The target was bacterial 3-methyl-2-oxobutanoate hydroxymethyltransferase, an enzyme of pantothenate biosynthesis. The site consisted mostly of loops, with some helix and strand residues, and was contacted by a helical minibinder of 87 residues.

Target sequence: MAEFKIPALKKQKQRGVPIAAITAYDLFTAQLAEEAGVDFILVGDSLGNVVQGQPTTLPVTLEEIIYHTRIVMRSVRDTLVIADMPFGSFKVTADETVKNALRVFKETGCGGVKMEGADETNLQAITRLQRLGVPAMGHLGLLPQMVHTAGGYRTQGRSEKSRQRLLAEAKALQEAGVFLLILECVEAETARLITRELKIPTVGIGSGPHVDGQILVIHDALGMLRGSYPSFARTFAHLREDGVAGLKMYVDAVREREYPADAEYVRSSAKETASGTLIPPGMDENAD

Starting binder sequence: SSEENLEELEAIIKELVRLLREFFVAQGNQKINELSDEEIEAQVKQVQENEFGEGILEDPTDDALDEMMTYDFFAKVVAAVLDFLNQ

Predicted structure:
């Protein structure tokens, strides 16, 4: 799968066909993503927020990424799946990073791994993973927990100095062998420059329209959670509202004794079970 | 403005301290609870000065503030705190 899907992403860039990516974490979200025709799924460390209800993504463990990636892999047939390396499972040493990434790749059968940053440890690990045949996705940009901490919305690469730093980092990641670069909260003209300079595709979140594709957290895109969404995340559906309304209808039907209707359960004078096993008639069947 | 940048720096430091506690607790390292916020903050500030130069805490630049909010910078602070905890 990855051997064909990954080269196809580079061709999408060459043809000017925008890449559409989404996160997924379980059977339901993975099947929705595949049926919608996304180009790849990320099993993101964002599961810490949107699945586990934690205030940050930092507590997400390698074991949890493996757990969710296995589920997503069972749930799709033809969609590329990338596993996020959670914070702390990389950047310590290149050896540990490679070991952890190999574990994820081997235990899940995913198409590759994503890791953040372009420091020397990360570049060394990516180069080694490339030699081992483990595809790597790069990631540059803002730590999401910081988006609103500093008195307003911030992006990376606003100044000429930071723009040139991000461009150099992006080029280093491409040279190390990443097949795609995620740009998170990168200033839009800086993201455009990076996209023009790279041969590999760029996929943005909060980084403007001039990248090769877009990624969102599926819970944000489908309106699944309570509260406000990031300013850059449009909602394309209202699943939370529709879900609550549907469950209210169910609750009302149960309380009014309208559910289950006669066709929605099994009754038997011979006392058949739901499994189809007949209970021998040893009693007066008219006695209740 | 310079006043806005100092307020932003203080907010960044406060959030980094919070994230560091949450990270180490989640990783099973309860020794982080033996440190005060002030002790963790001191490690953050040391890394900030090492990375961006003396005087950065008195006159933070837009570039430095942007870099302090990255995964790469957080990883450096995690490493510094871990080293401190293992003394």
């Amino acid at each position: 799968m990855a051997e064909f899907k990954i080269p196809a992403l580079k061709k999408q860039k060459q043809r000017g066909v925008p890449i559409a990516a989404i996160t997924a974490y379980d059977l339901f979200t993975a099947q929705l993503a595949e049926e919608a025709g996304v180009d790849f799924i990320l099993v993101g460390d964002s599961l810490g927020n949107v699945v586990q209800g934690q205030p940050t993504t930092l507590p997400v463990t390698l074991e949890e990424i493996i757990y969710h990636t296995r589920i997503v892999m069972r749930s799709v047939r033809d969609t590329l799946v990338i596993a996020d390396m959670p914070f702390g499972s990389f950047k310590v040493t290149a050896d540990e990073t490679v070991k952890n990434a190999l574990r994820v790749f081997k235990e899940t059968g995913c198409g590759g791994v994503k890791m953040e940053g372009a420091d020397e440890t990360n570049l060394q690990a990516i180069t080694r993973l490339q030699r081992l045949g483990v595809p790597a996705m790069g990631h540059l940009g803002l730590l999401p927990q910081m988006v609103h901490t500093a008195g307003g919305y911030r992006t990376q690469g606003r100044s000429e100095k930071s723009r040139q730093r991000l461009l150099a980092e992006a080029k280093a990641l491409q040279e190390a062998g990443v097949f795609l670069l995620i740009l998170e909260c990168v200033e839009a003209e800086t993201a455009r420059l990076i996209t023009r300079e790279l041969k590999i595709p760029t996929v943005g979140i909060g980084s403007g329209p001039h990248v090769d594709g877009q990624i969102l957290v599926i819970h944000d895109a489908l309106g699944m959670l309570r509260g406000s969404y990031p300013s850059f995340a449009r909602t394309f559906a209202h699943l939370r509202e529709d879900g609550v309304a549907g469950l209210k209808m169910y609750v009302d039907a149960v309380r009014e004794r309208e559910y289950p209707a006669d066709a929605e359960y099994v009754r038997s004078s011979a006392k058949e079970t739901a499994s189809g096993t007949l209970i021998p008639p040893g009693m007066d069947e008219n006695a209740d | 403005s310079s006043e806005e940048n100092l307020e932003e720096l203080e907010a960044i430091i406060k959030e980094l301290v919070r994230l560091l506690r949450e990270f180490f607790v989640a990783q099973g390292n309860q020794k982080i609870n033996e440190l005060s916020d002030e002790e963790i903050e001191a490690q953050v500030k040391q890394v900030q000065e090492n990375e961006f130069g003396e005087g950065i805490l008195e006159d933070p630049t837009d570039d430095a503030l942007d870099e302090m909010m990255t995964y790469d910078f957080f990883a450096k602070v995690v490493a510094a705190v871990l080293d401190f905890l293992n003394q």

All structures and outcomes described here were computed, and none was measured. Each mutant was made from, and compared with, the best binder so far, termed the reference.

## Mutant 1

E8K+D63I+D66Q removed three acidic side chains. Binder E8 (helix 1) and D66 (helix 4) had formed salt bridges with target R154, while binder D63 had hydrogen-bonded to target S159. Computed against the starting design, the outcome was negative for binding. The binder could no longer be placed reliably, possibly because it had lost charge complementarity with this basic patch.

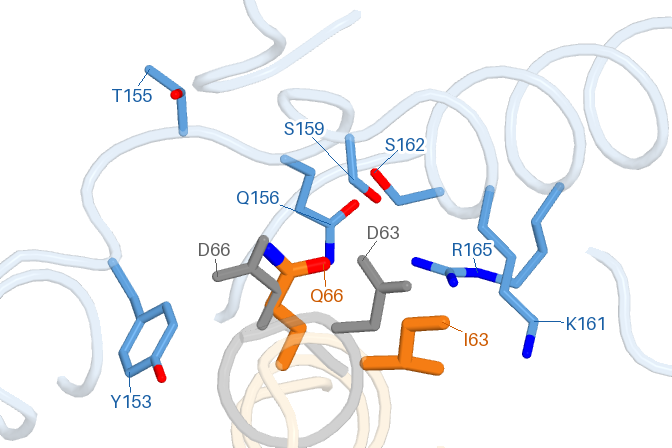
D66Q and D63I (old side chains gray, new ones orange) with target residues in blue, including Q156, S159 and R165. These views use one predicted model apiece and draw its polar contacts as dashes; the text counts only contacts that most of the models share.

## Mutant 2

D63N+D66I replaced the same helix 4 partners of target S159 and R154, but left binder E8 intact. Given these mutations, the binder was predicted to bind worse. Again no dependable pose emerged, suggesting that at least one of the aspartates helped to anchor helix 4.

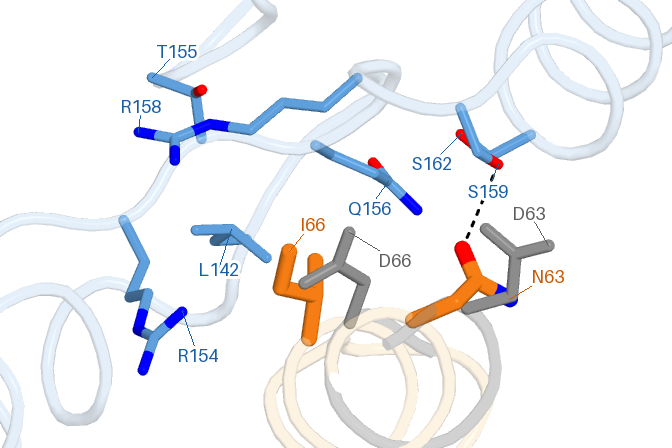
D66I and D63N with target R154, Q156, S159 and S162.

## Mutant 3

E15N+F23Y+A75V altered helices 1 and 5. Binder E15 had rested against target M146 and T149, binder F23 against target L58, F87 and G88, and binder A75 against target F87 and K91. The mutations left an about equally good binder in the prediction and were not kept. Each new side chain retained a hydrophobic partner: N15 kept target M146, Y23 target L58 and F87, and V75 target F87. A new salt bridge from binder D62 to target R158 may have offset the contacts lost.

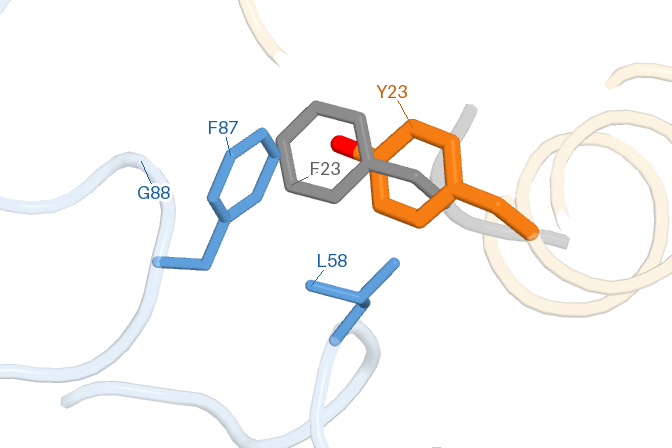
F23Y with target L58, F87 and G88.

## Mutant 4

I12M+F74Q changed a helix 1 residue that had only grazed target M146 and T149, and a helix 5 ring that had sat against target L58, F87 and L143. The computed call was that binding went down. The complex had no well-defined arrangement. A polar amide facing three hydrophobic side chains was the likelier cause, although neither mutation was tested alone.

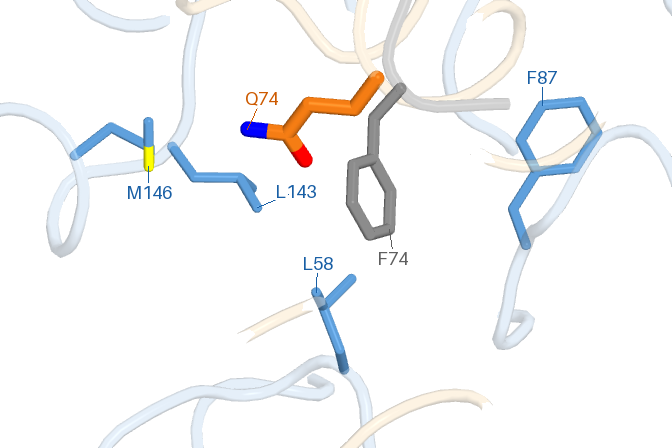
F74Q with target L58, F87, L143 and M146.

## Mutant 5

E15V+E67Q replaced two glutamates, the first lying against target M146 and T149 and the second salt-bridged to target R165. Predicted affinity stood far above that of the reference, and both mutations were carried forward. Binder V15 contacted target Q145 and M146, and binder I12 now also packed against that methionine. Binder Q67 still touched target R165 without the salt bridge, while binder D63 moved its hydrogen bond from target S159 to S162. Valine probably suited the nonpolar methionine better than a charged side chain had, but E67Q may have shared in the gain.

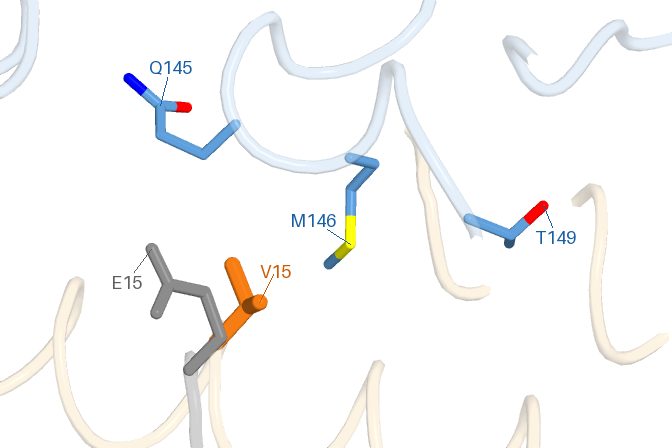
E15V with target Q145, M146 and T149.

## Mutant 6

In E22Q+D63G, the replaced glutamate had hydrogen-bonded to target T56 and touched P59, and the aspartate had engaged target K161, S162 and, through a salt bridge, R165. The computed outcome was strongly negative for binding. Both new residues made only glancing contact, and binder D66 lost its hydrogen bond to the backbone of target G157. Glycine, which offers no side chain and tends to destabilize helices, plausibly loosened the polar network of helix 4.

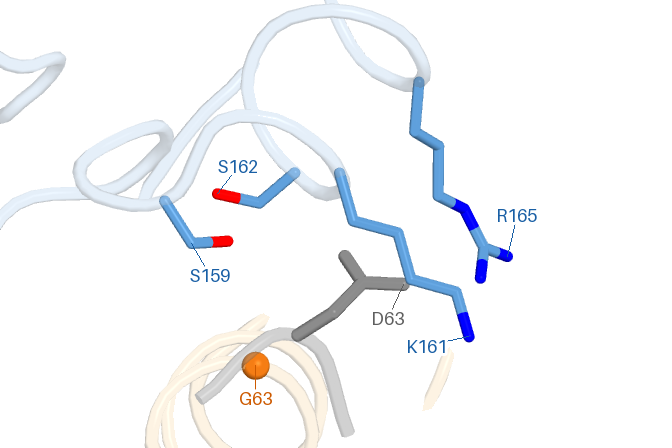
D63G with target S159, K161, S162 and R165.

## Mutant 7

L19R+E22K put positive charges into helix 1. The leucine had nestled against target T56, L58 and Q145, and the glutamate against target T56 and P59. With this pair, the binder was expected to bind far worse. No reliable pose was obtained, so the cause remained uncertain, but burying a long, charged arginine in place of leucine would probably have been costly.

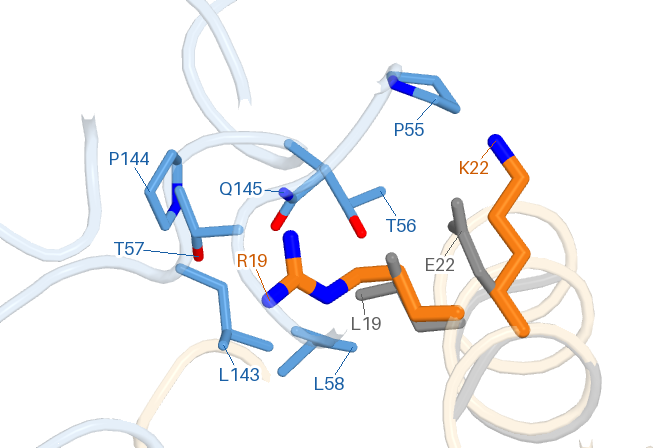
L19R and E22K, laid onto the pose of the reference, with target T56, L58, L143 and Q145.

## Mutant 8

E22I+F74L replaced the glutamate hydrogen-bonded to target T56 and the ring facing target L58, F87 and L143. The pair gave a stronger predicted binder, which became the reference. Binder I22 lost the hydrogen bond but still touched target P59, and binder L74 kept the partners of the phenylalanine. Leucine may have fitted this hydrophobic surface more comfortably, although the contacts alone did not explain the gain.

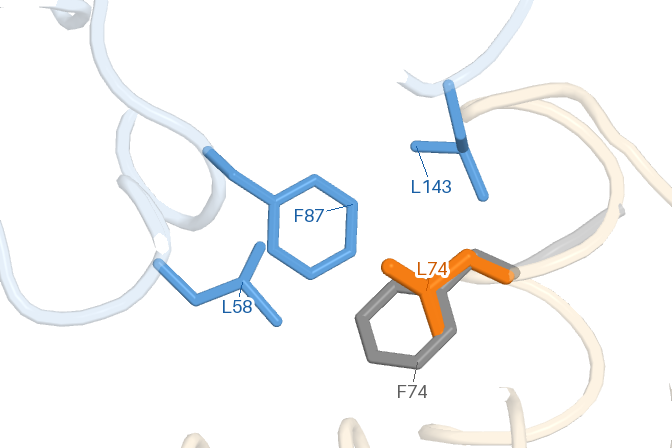
F74L with target L58, F87 and L143.

## Mutant 9

T61E+D66E+A75W enlarged three side chains. Binder T61, in a loop, had made no lasting contact. Binder D66 had paired with target R154 and hydrogen-bonded to target Q156, G157 and S162, and binder A75 had touched target F87 and K91. Modelled binding was up, and all three mutations were carried forward.

Binder E61 formed a salt bridge with target K161. Binder E66 switched its salt bridge from target R154 to R165 and added a hydrogen bond to the backbone of target R158. Binder W75 spread across target F87, G88, K91 and V92. Better charge pairing and broader packing could each have helped, apparently outweighing hydrogen bonds lost by binder D63 and D72.

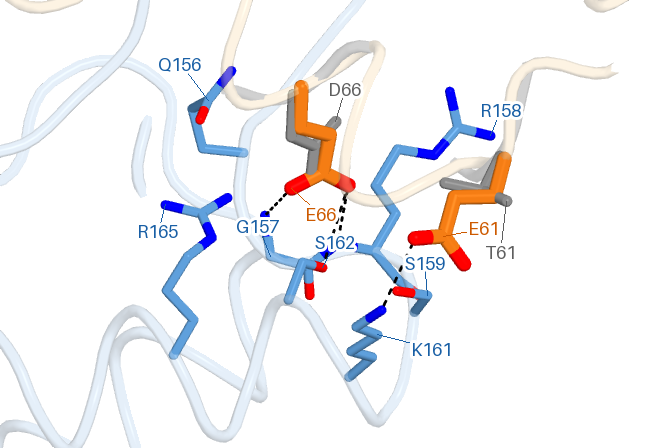
D66E and T61E with target G157, R158, K161 and R165.

## Mutant 10

D63I+D72Y replaced aspartates salt-bridged to target R165 and K91, respectively; the second had also lain near the like-charged target D119. Compared with the reference, the computed result was strongly negative for binding. Binder I63 touched only target S162, binder Y72 leaned on target D119, and binder E61 lost its pairing with target K161. The missing salt bridges probably outweighed any relief from repulsion.

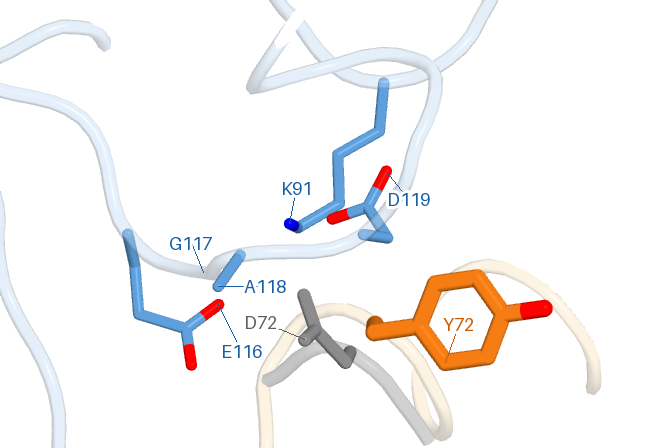
D72Y with target K91, E116, A118 and D119.

## Mutant 11

R18Q+I22E+V78A changed an arginine with no persistent contact, an isoleucine lying on target P59 and a valine touching target F87. So altered, the binder was predicted to bind about as well, and the reference was retained. Binder Q18 remained uninvolved, binder E22 regained its hydrogen bond to target T56, and binder A78 scarcely reached target F87. Either these positions were tolerant or their effects cancelled.

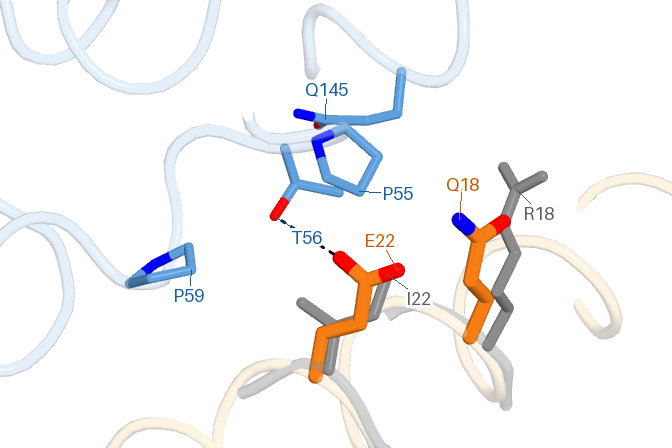
I22E and R18Q with target P55, T56, P59 and Q145.

## Mutant 12

T70I+D72Q altered a loop threonine that had brushed target G141, L143 and Q156, along with the aspartate paired with target K91. Predicted affinity stood far below that of the reference. The binder's position could not be assigned with confidence. As in mutant 10, losing the salt bridge to target K91 was a plausible cause, though isoleucine could also have disturbed the loop before helix 5.

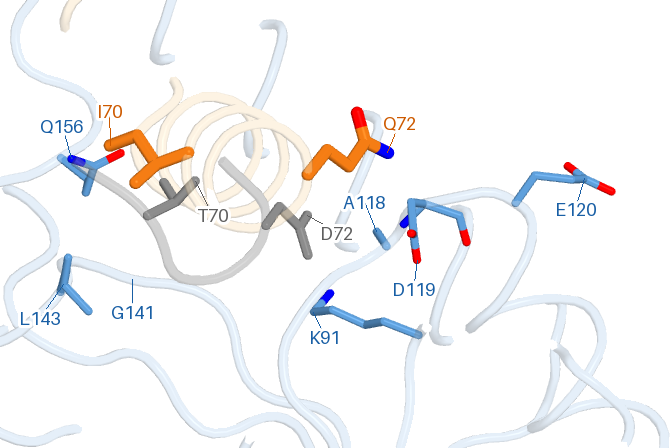
D72Q and T70I, laid onto the pose of the reference, with target K91, D119, L143 and Q156.

## Mutant 13

In I12M+Y71L, the replaced isoleucine had contacted target M146. The tyrosine had hydrogen-bonded to target T57 while lying against target F87, E116, L143 and P144. The mutations left a weaker predicted binder. Binder M12 still met target M146, but binder L71 no longer reached target T57 or P144, suggesting that the length and hydroxyl of tyrosine both mattered. Helix 1 also lost packing with target L143 and Q145 at binder L19 and V15, respectively.

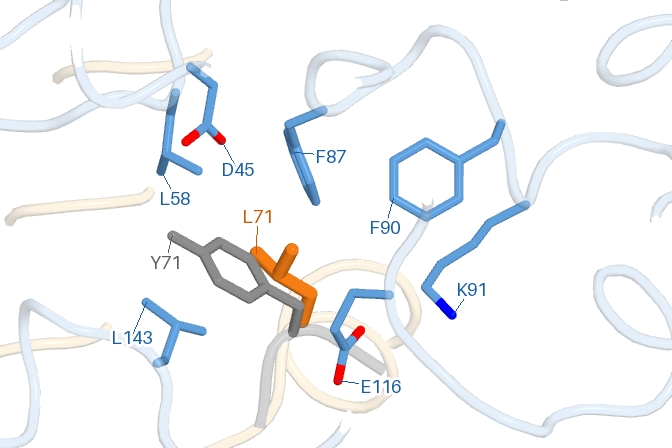
Y71L with target L58, F87, E116 and L143.

## Mutant 14

E8K+L74M reversed the charge paired with target R154 and replaced the leucine seated against target L58, F87 and L143. The prediction was that binding went down. Binder K8 contacted target Y153 instead, and binder M74 kept only target F87. The lost salt bridge, the reduced hydrophobic packing or both could have been responsible.

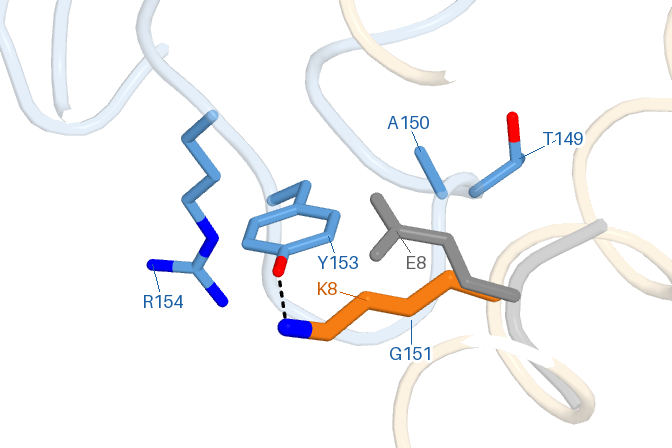
E8K with target A150, Y153 and R154.

## Final design and preferences of the site

The best design was mutant 9, carrying E15V+E22I+T61E+D66E+E67Q+F74L+A75W. Its interface was modelled with confidence, and it was predicted to bind far better than the starting design.

Final binder sequence: SSEENLEELEAIIKVLVRLLRIFFVAQGNQKINELSDEEIEAQVKQVQENEFGEGILEDPEDDALEQMMTYDFLWKVVAAVLDFLNQ

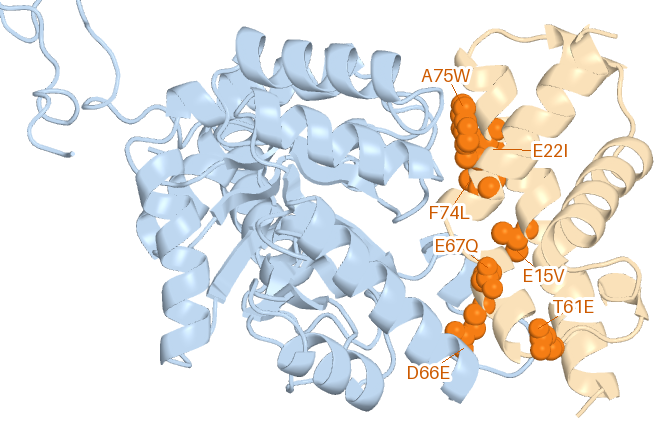
The final complex, with the target pale blue, the binder pale orange and side chains differing from the start as orange spheres.

Because mutations were always combined, the preferences at single positions were inferred. The predictions favored a hydrophobic binder face over target L58, F87, L143 and M146, supplied by I12, V15, L16, L19 and F23 on helix 1 and by Y71, L74 and W75 on helix 5. The best combinations had a compact nonpolar residue at binder position 15, a hydrogen-bonding tyrosine at 71, leucine at 74 and a large aromatic ring at 75. Binder M69, never varied, added packing and a backbone hydrogen bond to target L143.

Around this face, the predictions favored acidic binder residues opposite basic target residues: E8 with R154, E61 with K161, D63 and E66 with R165, and D72 with K91. Binder position 67 did not appear to need its charge, and positions 18, 22 and 78 seemed to allow some variation. The predictions disfavored combinations that removed the acids at binder positions 8, 63, 66 or 72, shortened the side chain at 71, or placed a charged or polar group at 19 or 74.